# Editing an antibody Fv against a Fischerella pentapeptide repeat protein

The target is a pentapeptide repeat-containing protein from Fischerella, possibly a single domain of it. The site comprises a helical stretch from Asn48 to Gly57, the loop residues Asn36 and Lys37, and a tail running from Gly58 to Asp67.

Target sequence: MDADLIFANFTGADITKADLRGATLNETIWINALVNKCEFGEGIGLSNQQRQYLLLGGVIFSSSKLD

Starting Fv: VH: EVQLQQSGPELVKPGASVKISCKASGYTFTNYAMHWVKQSHGKSLEWVGYTLLAYDLEGYNQKFKSKATLTLDNSSRTAYMELRSLTSEDSAVYYCVRGGSRENAFELAYWGQGTTLTVSS VL: DIKMTQSPSSMYASLGERVTITCKASQGIRNFLSWFQQKPGKSPKTLIYRASNLADGVPSRFSGSGSGQDYSLTISSLEYEDMGIYYCLQLSVNSSTFGAGTKLELK

The predicted pose of the binder on its target:
Amino acid sequence: MDADLIFANFTGADITKADLRGATLNETIWINALVNKCEFGEGIGLSNQQRQYLLLGGVIFSSSKLD
Amino acid sequence: EVQLQQSGPELVKPGASVKISCKASGYTFTNYAMHWVKQSHGKSLEWVGYTLLAYDLEGYNQKFKSKATLTLDNSSRTAYMELRSLTSEDSAVYYCVRGGSRENAFELAYWGQGTTLTVSS
Amino acid sequence: DIKMTQSPSSMYASLGERVTITCKASQGIRNFLSWFQQKPGKSPKTLIYRASNLADGVPSRFSGSGSGQDYSLTISSLEYEDMGIYYCLQLSVNSSTFGAGTKLELK
């Protein structure tokens, strides 16, 4: 099930270990979010700066077709 | 086991460029970040940047954005750092460092042996 | 840039002594701090990642602690092979900064 999270604001949210694989993440906000061990899959819609920020926070990216 | 074999020492003149290599083995090359670290005068360490092929990501320490270019050749499992417009301040030991797995991608987990660069007039 | 102030710059300690080395960040870092050991002529070796996690193959006498701006590396009982230089590192999206190092010598 592919969630549409476009424009979602996760500021200060704790989504540790959440599964967001297949979600569309355009224009999302992640300031001070707790994301350790979150599964993001391909991270659809994230900018490279957002990907780097989220990787530092412990997010796991993966391709569903390569894994 | 994870191994990182760096190219040998370099002696170069100011103004030149140099390309340092880091050949990796013992893991799936595309799936781990490769970091680069500079060590001046055998004391201080500076993070230069990283590349991560599986996600087409790269990032640079702002101090090194105009100095260094980080590239990868997956077919030879080799990472490269090119340093341009060399000055004596670029003289240092440079390390490649493999990143951690999964949630620990930015961990500096396995270090190469280092490459000594000497920039001398 | 986040500045890392590492203390002390050098110290002497006896075998079996409890040793503590500290790093203070110029602003809060979300526990993304690592500790490294470097022996003369060798590459650095990772000891601790994310403030308190022991890296594979590192003896249990090493531990890390701290949060916010203040972090410590502790050696519970110093052994001869623990001599060397210790560095902390913080990682952030826009920069990464090592401490200046702490030289640990046998008393």

All structures and binding outcomes here are computed, and none comes from an assay. Numbering is sequential along each chain. Binder residues are marked VH or VL, and unmarked ones belong to the target. Each round edits the parent, the best design so far.

## Round 1: VL Phe32 to Tyr, VL Leu91 to Arg

When introduced together, tyrosine in place of VL Phe32 and arginine in place of VL Leu91 are predicted to impair binding. Both original residues lie against Leu56, and VL Phe32 also meets Gly57. The variant has no reliable pose, so its contacts are unknown. Added polarity may suit this nonpolar patch poorly. The parent stays.

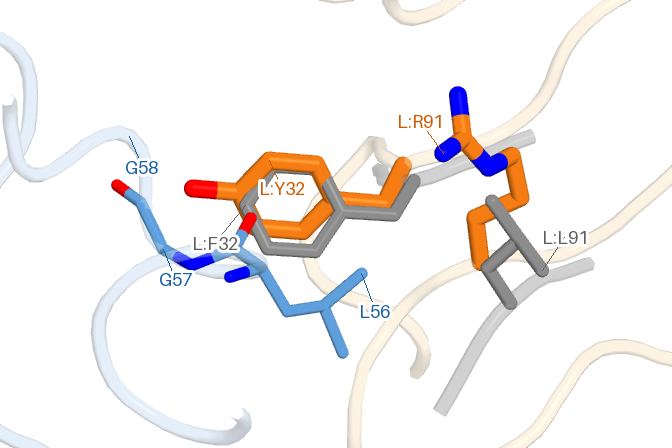
VL Tyr32 and VL Arg91 overlaid on the parent's pose near Leu56 and Gly57, with old side chains gray, new ones orange and target residues blue. These views use one predicted model apiece and draw its polar contacts as dashes; the text follows the consensus of the predictions, so the two can differ.

## Round 2: VH Tyr50 to Phe, VH Glu103 to Tyr, VH Phe106 to Leu

With phenylalanine in place of VH Tyr50, tyrosine in place of VH Glu103 and leucine in place of VH Phe106, the binder is expected to grip more loosely than the parent. The old side chains cover, respectively, Gln52, the Lys37–Gly58–Ile60 patch, and Leu55 with Leu56. No dependable pose emerges. Losing an acid beside Lys37 or shrinking the cover over the leucines could each cost something. The edits are dropped.

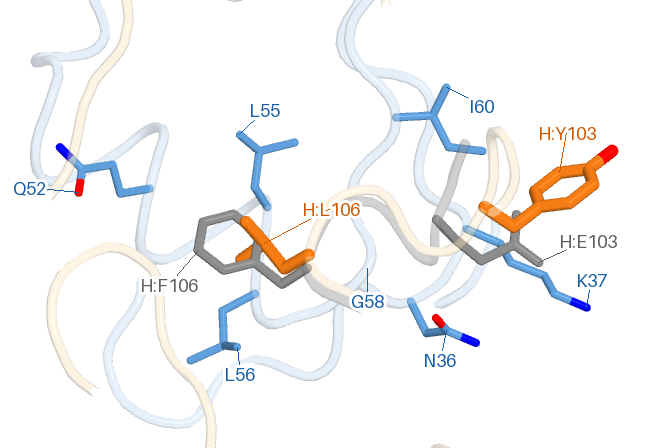
VH Tyr103 and VH Leu106 overlaid on the parent's pose near Lys37, Leu55, Leu56 and Ile60.

## Round 3: VH Leu52 to Tyr, VH Phe106 to Met, VL Phe32 to Ile

The variant with tyrosine in place of VH Leu52, methionine in place of VH Phe106 and isoleucine in place of VL Phe32 gains greatly in predicted strength. In CDR-H2, VH Tyr52 rests on Leu55, which the leucine only grazed. VH Met106 in CDR-H3 keeps both target leucines, while VL Ile32 in CDR-L1 keeps Leu56 and gives up Gly57. VL Arg30 gains a hydrogen bond to the Tyr53 backbone.

A closer fit around the leucines is a plausible cause, though no edit can be credited alone. All three carry forward.

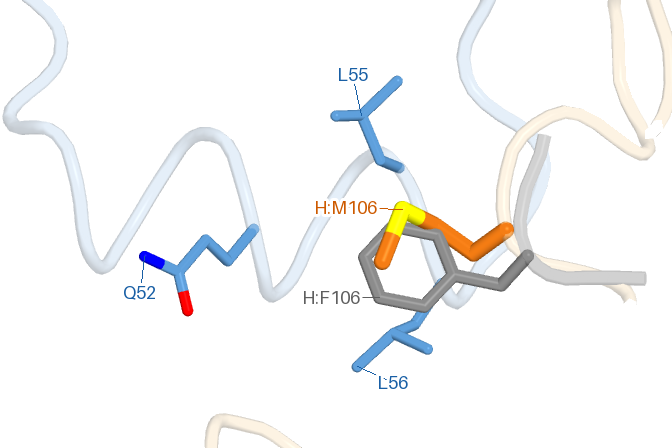
Methionine in place of VH Phe106, with Gln52, Leu55 and Leu56.

## Round 4: VH Tyr55 to Gly, VH Arg102 to Tyr

The binder receives glycine in place of VH Tyr55 and tyrosine in place of VH Arg102, and a large impairment follows in the model. VH Tyr55 packs against Phe61 and hydrogen-bonds to its backbone, while VH Arg102 pairs with Glu39 and leans on Ile60. The variant cannot be placed with confidence. Glycine has no ring to pack and tyrosine no charge to pair, so two anchors probably go at once. The parent stays.

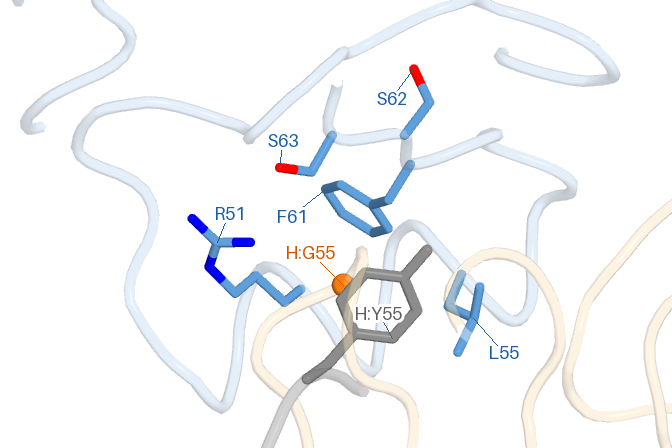
Glycine in place of VH Tyr55, with Arg51, Leu55, Phe61 and Ser63.

## Round 5: VH Ala54 to Leu, VH Met106 to Phe

Leucine in place of VH Ala54 plus phenylalanine in place of VH Met106, versus the parent: weaker predicted binding. The alanine brushes Ser63 and Leu66, whereas the leucine presses on the polar Ser63. VH Phe106 meets the same leucines as methionine does. Crowding near the tail or a less adaptable ring may be responsible, but the contacts do not settle it. Neither edit is kept.

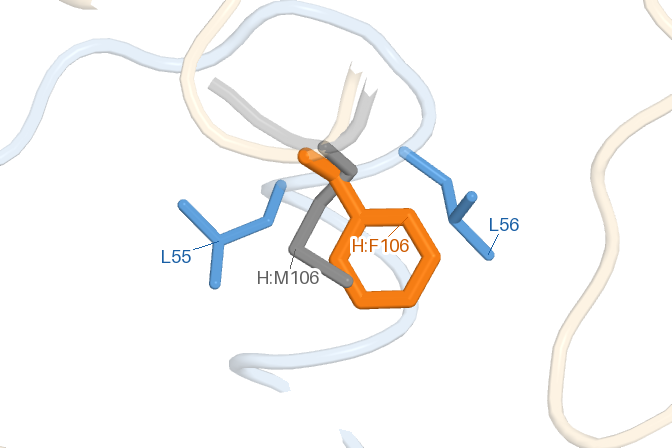
Phenylalanine in place of VH Met106, with Leu55 and Leu56.

## Round 6: VL Ile32 to Gly

When introduced alone, glycine in place of VL Ile32 impairs predicted binding. The isoleucine's contact with Leu56 disappears. VH Tyr32 picks up Asp67 and VH Tyr55 reaches Arg51, but these do not compensate. Leu56 appears to benefit from a hydrophobic neighbour here, and the isoleucine stays.

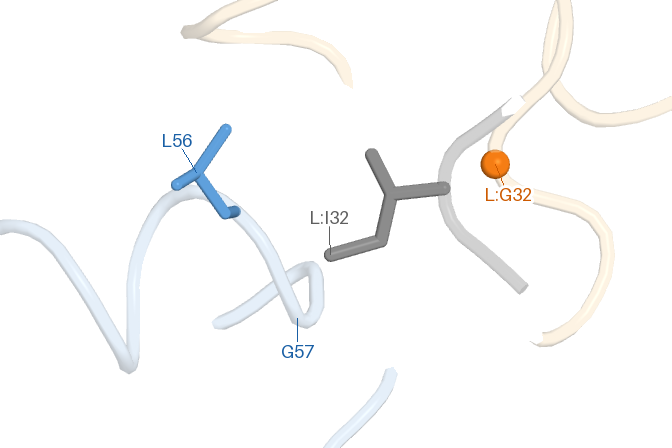
Glycine in place of VL Ile32, with Leu56 and Gly57.

## Round 7: VH Tyr52 to Thr, VH Ala54 to Gly, VL Asn94 to Ile

With threonine in place of VH Tyr52, glycine in place of VH Ala54 and isoleucine in place of VL Asn94, the modelled grip is far looser. VH Tyr52 covers Leu55, while the other two only skim the target, VH Ala54 at the tail and VL Asn94 at Gln52. No trustworthy pose results. Threonine may be too short to reach Leu55, and glycine may loosen CDR-H2. The edits are discarded.

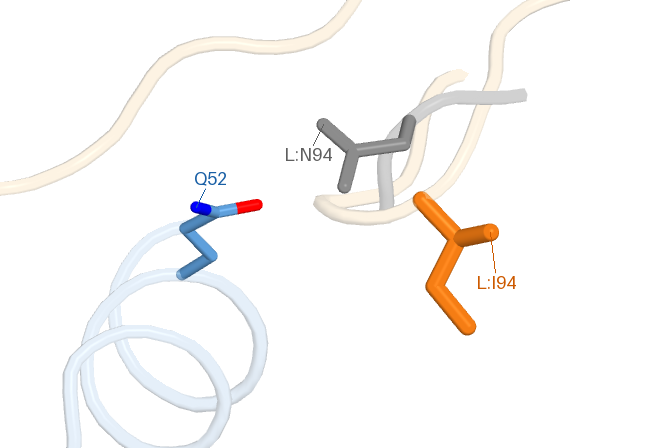
VL Ile94 overlaid on the parent's pose beside Gln52.

## Round 8: VH Leu53 to Phe

The variant with phenylalanine in place of VH Leu53 gains predicted strength over the parent. The leucine has no lasting contact, but the ring packs on Lys65, whose long hydrocarbon stem can suit an aromatic face. VH Ala54 adds a backbone hydrogen bond to Ser63, and VH Thr28 reaches Asp67. The edit seems to extend the interface along the tail, and it carries forward.

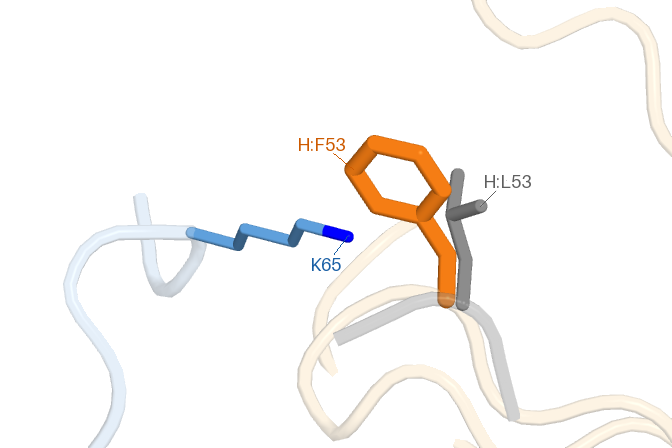
Phenylalanine in place of VH Leu53, with Lys65.

## Round 9: VH Asn31 to Trp, VH Leu57 to His, VL Arg30 to Phe

The edits are tryptophan in place of VH Asn31, histidine in place of VH Leu57 and phenylalanine in place of VL Arg30, and the computed result is a large impairment. In the parent, VH Asn31 touches Leu66 and bonds to the Asp67 backbone, VH Leu57 lies on Asn48 and Gln52, and VL Arg30 bonds to the Tyr53 backbone. The variant finds no convincing pose. Rings may fit these places badly, and phenylalanine's side chain cannot donate a hydrogen bond. The parent stays.

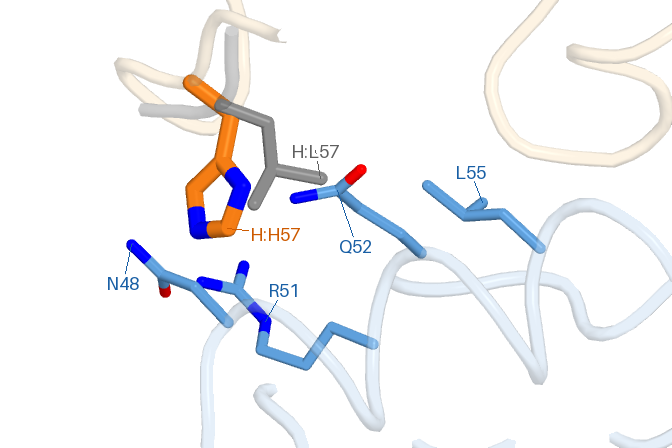
VH His57 overlaid on the parent's pose near Asn48, Arg51 and Gln52.

## Round 10: VH Thr28 to Arg, VH Thr30 to Asn

Arginine in place of VH Thr28 plus asparagine in place of VH Thr30, versus the parent: stronger predicted binding. Both CDR-H1 positions keep their partners, with VH Arg28 against Asp67 and VH Asn30 only grazing Lys65 and Asp67. VH Asn31 now also packs on Asp67. A positive charge near this acidic chain end may help, although no salt bridge appears and the edits are not separated. Both carry forward.

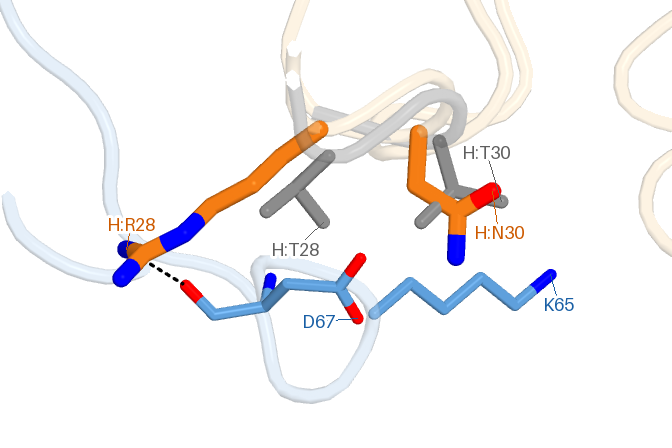
VH Arg28 and VH Asn30 in place of the threonines, with Lys65 and Asp67.

## Round 11: VH Asn31 to Asp

When introduced into this binder, aspartate in place of VH Asn31 is predicted to impair binding. It keeps the Leu66 contact and the hydrogen bond to the Asp67 backbone, but stops packing on Asp67 and puts a like charge beside it. With size almost unchanged, repulsion is the likely cause. The asparagine stays.

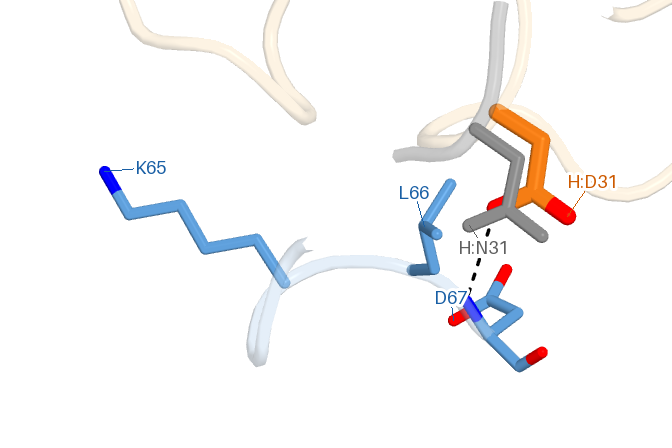
Aspartate in place of VH Asn31, with Lys65, Leu66 and Asp67.

## Round 12: VH Arg102 to Phe, VL Ser92 to Val

With phenylalanine in place of VH Arg102 and valine in place of VL Ser92, the expected grip is far looser. The arginine by now packs only on Ile60, and the ring adds Lys37 and Leu66. VL Val92 skims Leu56 just as serine does. VH Asn30 gains contacts on the tail, but VH Tyr50 loses Gln52 and VH Leu57 loses Asn48. The binder seems to shift toward the tail at the expense of the helix. Both edits are dropped.

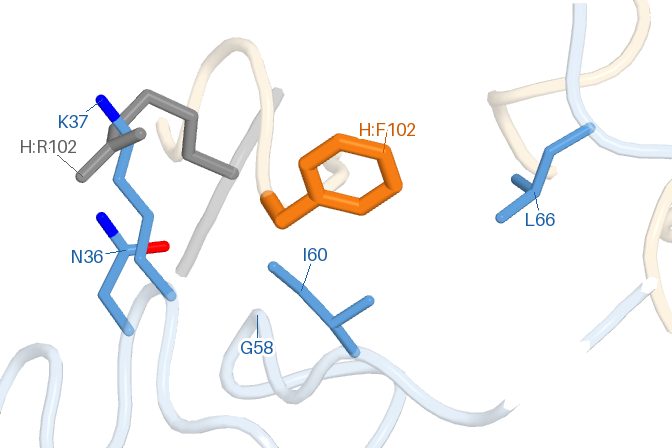
Phenylalanine in place of VH Arg102 near Lys37, Ile60 and Leu66, with the parent overlaid on the new pose.

## Round 13: VH Tyr50 to Phe

The variant with phenylalanine in place of VH Tyr50 roughly keeps the parent's predicted strength. The hydrogen bond to Gln52 goes while the ring still packs there, so the hydroxyl appears dispensable. This points toward the other edits in round 2, although that parent was different. The tyrosine stays.

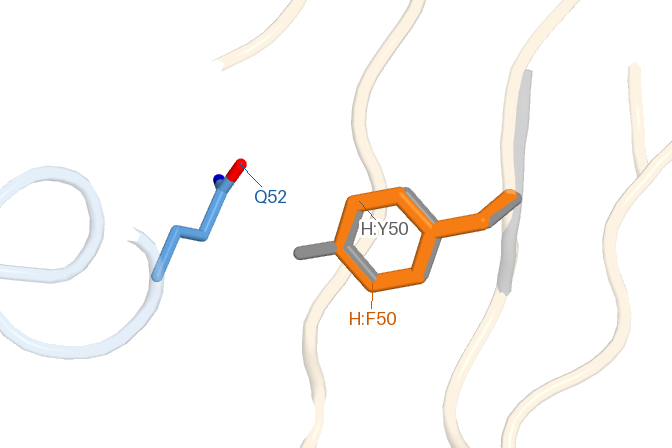
Phenylalanine in place of VH Tyr50, with Gln52.

## Round 14: VH Tyr55 to Phe, VH Leu57 to Tyr, VH Glu58 to Ser

CDR-H2 receives phenylalanine in place of VH Tyr55, tyrosine in place of VH Leu57 and serine in place of VH Glu58, and the predicted consequence is a large impairment. In the parent, VH Tyr55 lies against Leu55, Phe61 and Ser63, VH Leu57 meets Asn48 and Gln52, and the VH Glu58 backbone bonds to Gln52. The variant's pose is uncertain. Losing the hydroxyl that can bond to the Phe61 backbone, or crowding the helix with a ring, may explain the drop. The parent stays.

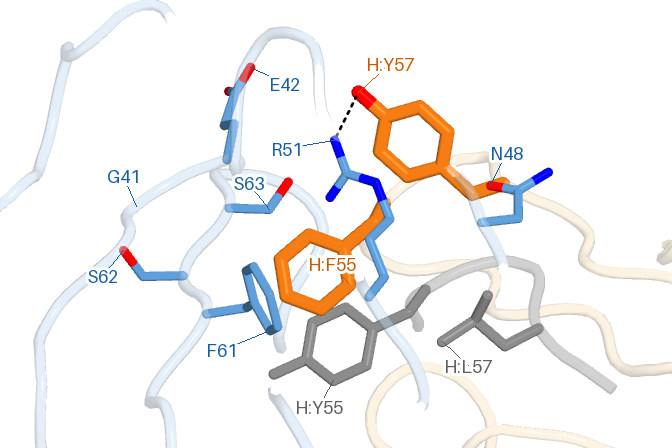
VH Phe55 and VH Tyr57, with Asn48, Arg51, Phe61 and Ser63.

## Round 15: VH Asn31 to Tyr, VH Glu103 to Ser, VL Arg30 to Ser

Tyrosine in place of VH Asn31, serine in place of VH Glu103 and serine in place of VL Arg30, versus the parent: far weaker predicted binding. VH Tyr31 keeps Leu66 and bonds to Asp67, but the backbone bond goes, and neither it nor VH Arg28 packs on Asp67. VH Ser103 retains Lys37 and Gly58 and adds Ile60, without the acid's charge. VL Ser30 loses Tyr53 altogether, while VL Leu91 gains Leu56. Weakening both edges of the interface probably outweighs the additions. None of the edits is kept.

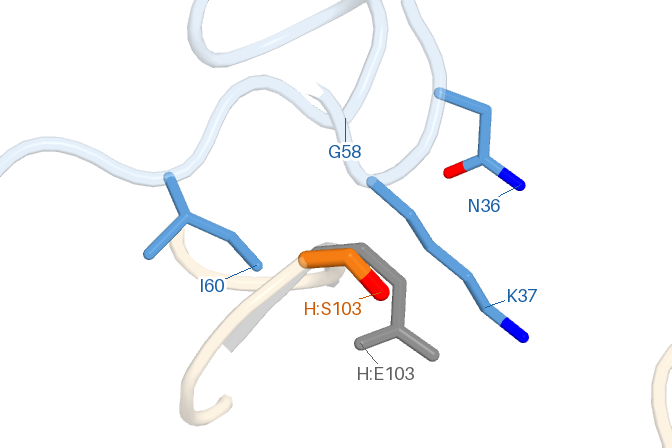
Serine in place of VH Glu103, with Lys37, Gly58 and Ile60.

## The resulting design

The best design comes from round 10. It carries VH Arg28, VH Asn30, VH Tyr52, VH Phe53, VH Met106 and VL Ile32, has a confidently modelled interface, and is predicted to bind far better than the start.

Final Fv: VH: EVQLQQSGPELVKPGASVKISCKASGYRFNNYAMHWVKQSHGKSLEWVGYTYFAYDLEGYNQKFKSKATLTLDNSSRTAYMELRSLTSEDSAVYYCVRGGSRENAMELAYWGQGTTLTVSS VL: DIKMTQSPSSMYASLGERVTITCKASQGIRNILSWFQQKPGKSPKTLIYRASNLADGVPSRFSGSGSGQDYSLTISSLEYEDMGIYYCLQLSVNSSTFGAGTKLELK

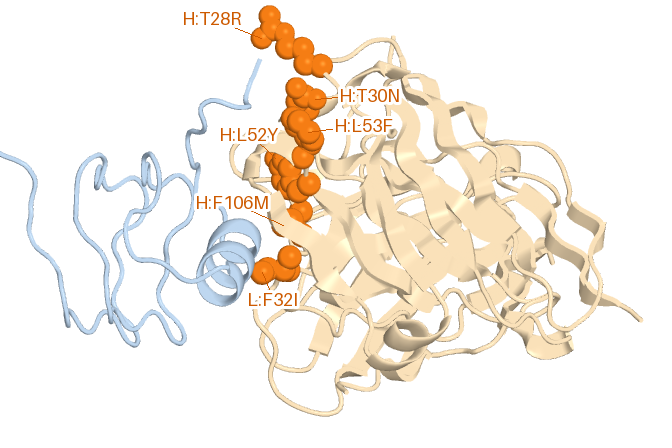
The final complex, with the target pale blue, the binder pale orange and side chains that differ from the start as orange spheres.

## What this target wants from a binder

The predictions favor hydrophobic cover over Leu55 and Leu56, from methionine at VH 106 and isoleucine at VL 32, introduced together with tyrosine at VH 52. Along the helix, they favor a ring at VH 50 and leucine at VH 57 against Gln52. Tyrosine at VH 55 and arginine at VL 30 supply hydrogen bonds to the backbones of Phe61 and Tyr53. Every variant replacing either, or VH Arg102 or VH Glu103, fares worse in the model, though always with other edits present.

On the tail, they favor an aromatic at VH 53 against Lys65, which also forms a salt bridge with VH Asp56. Near Asp67, they favor neutral asparagine at VH 31 and the pairing of VH Arg28 with VH Asn30. They disfavor an acid at VH 31, removal of the side chain at VL 32, and extra loop contacts that come at the cost of the hold on the helix.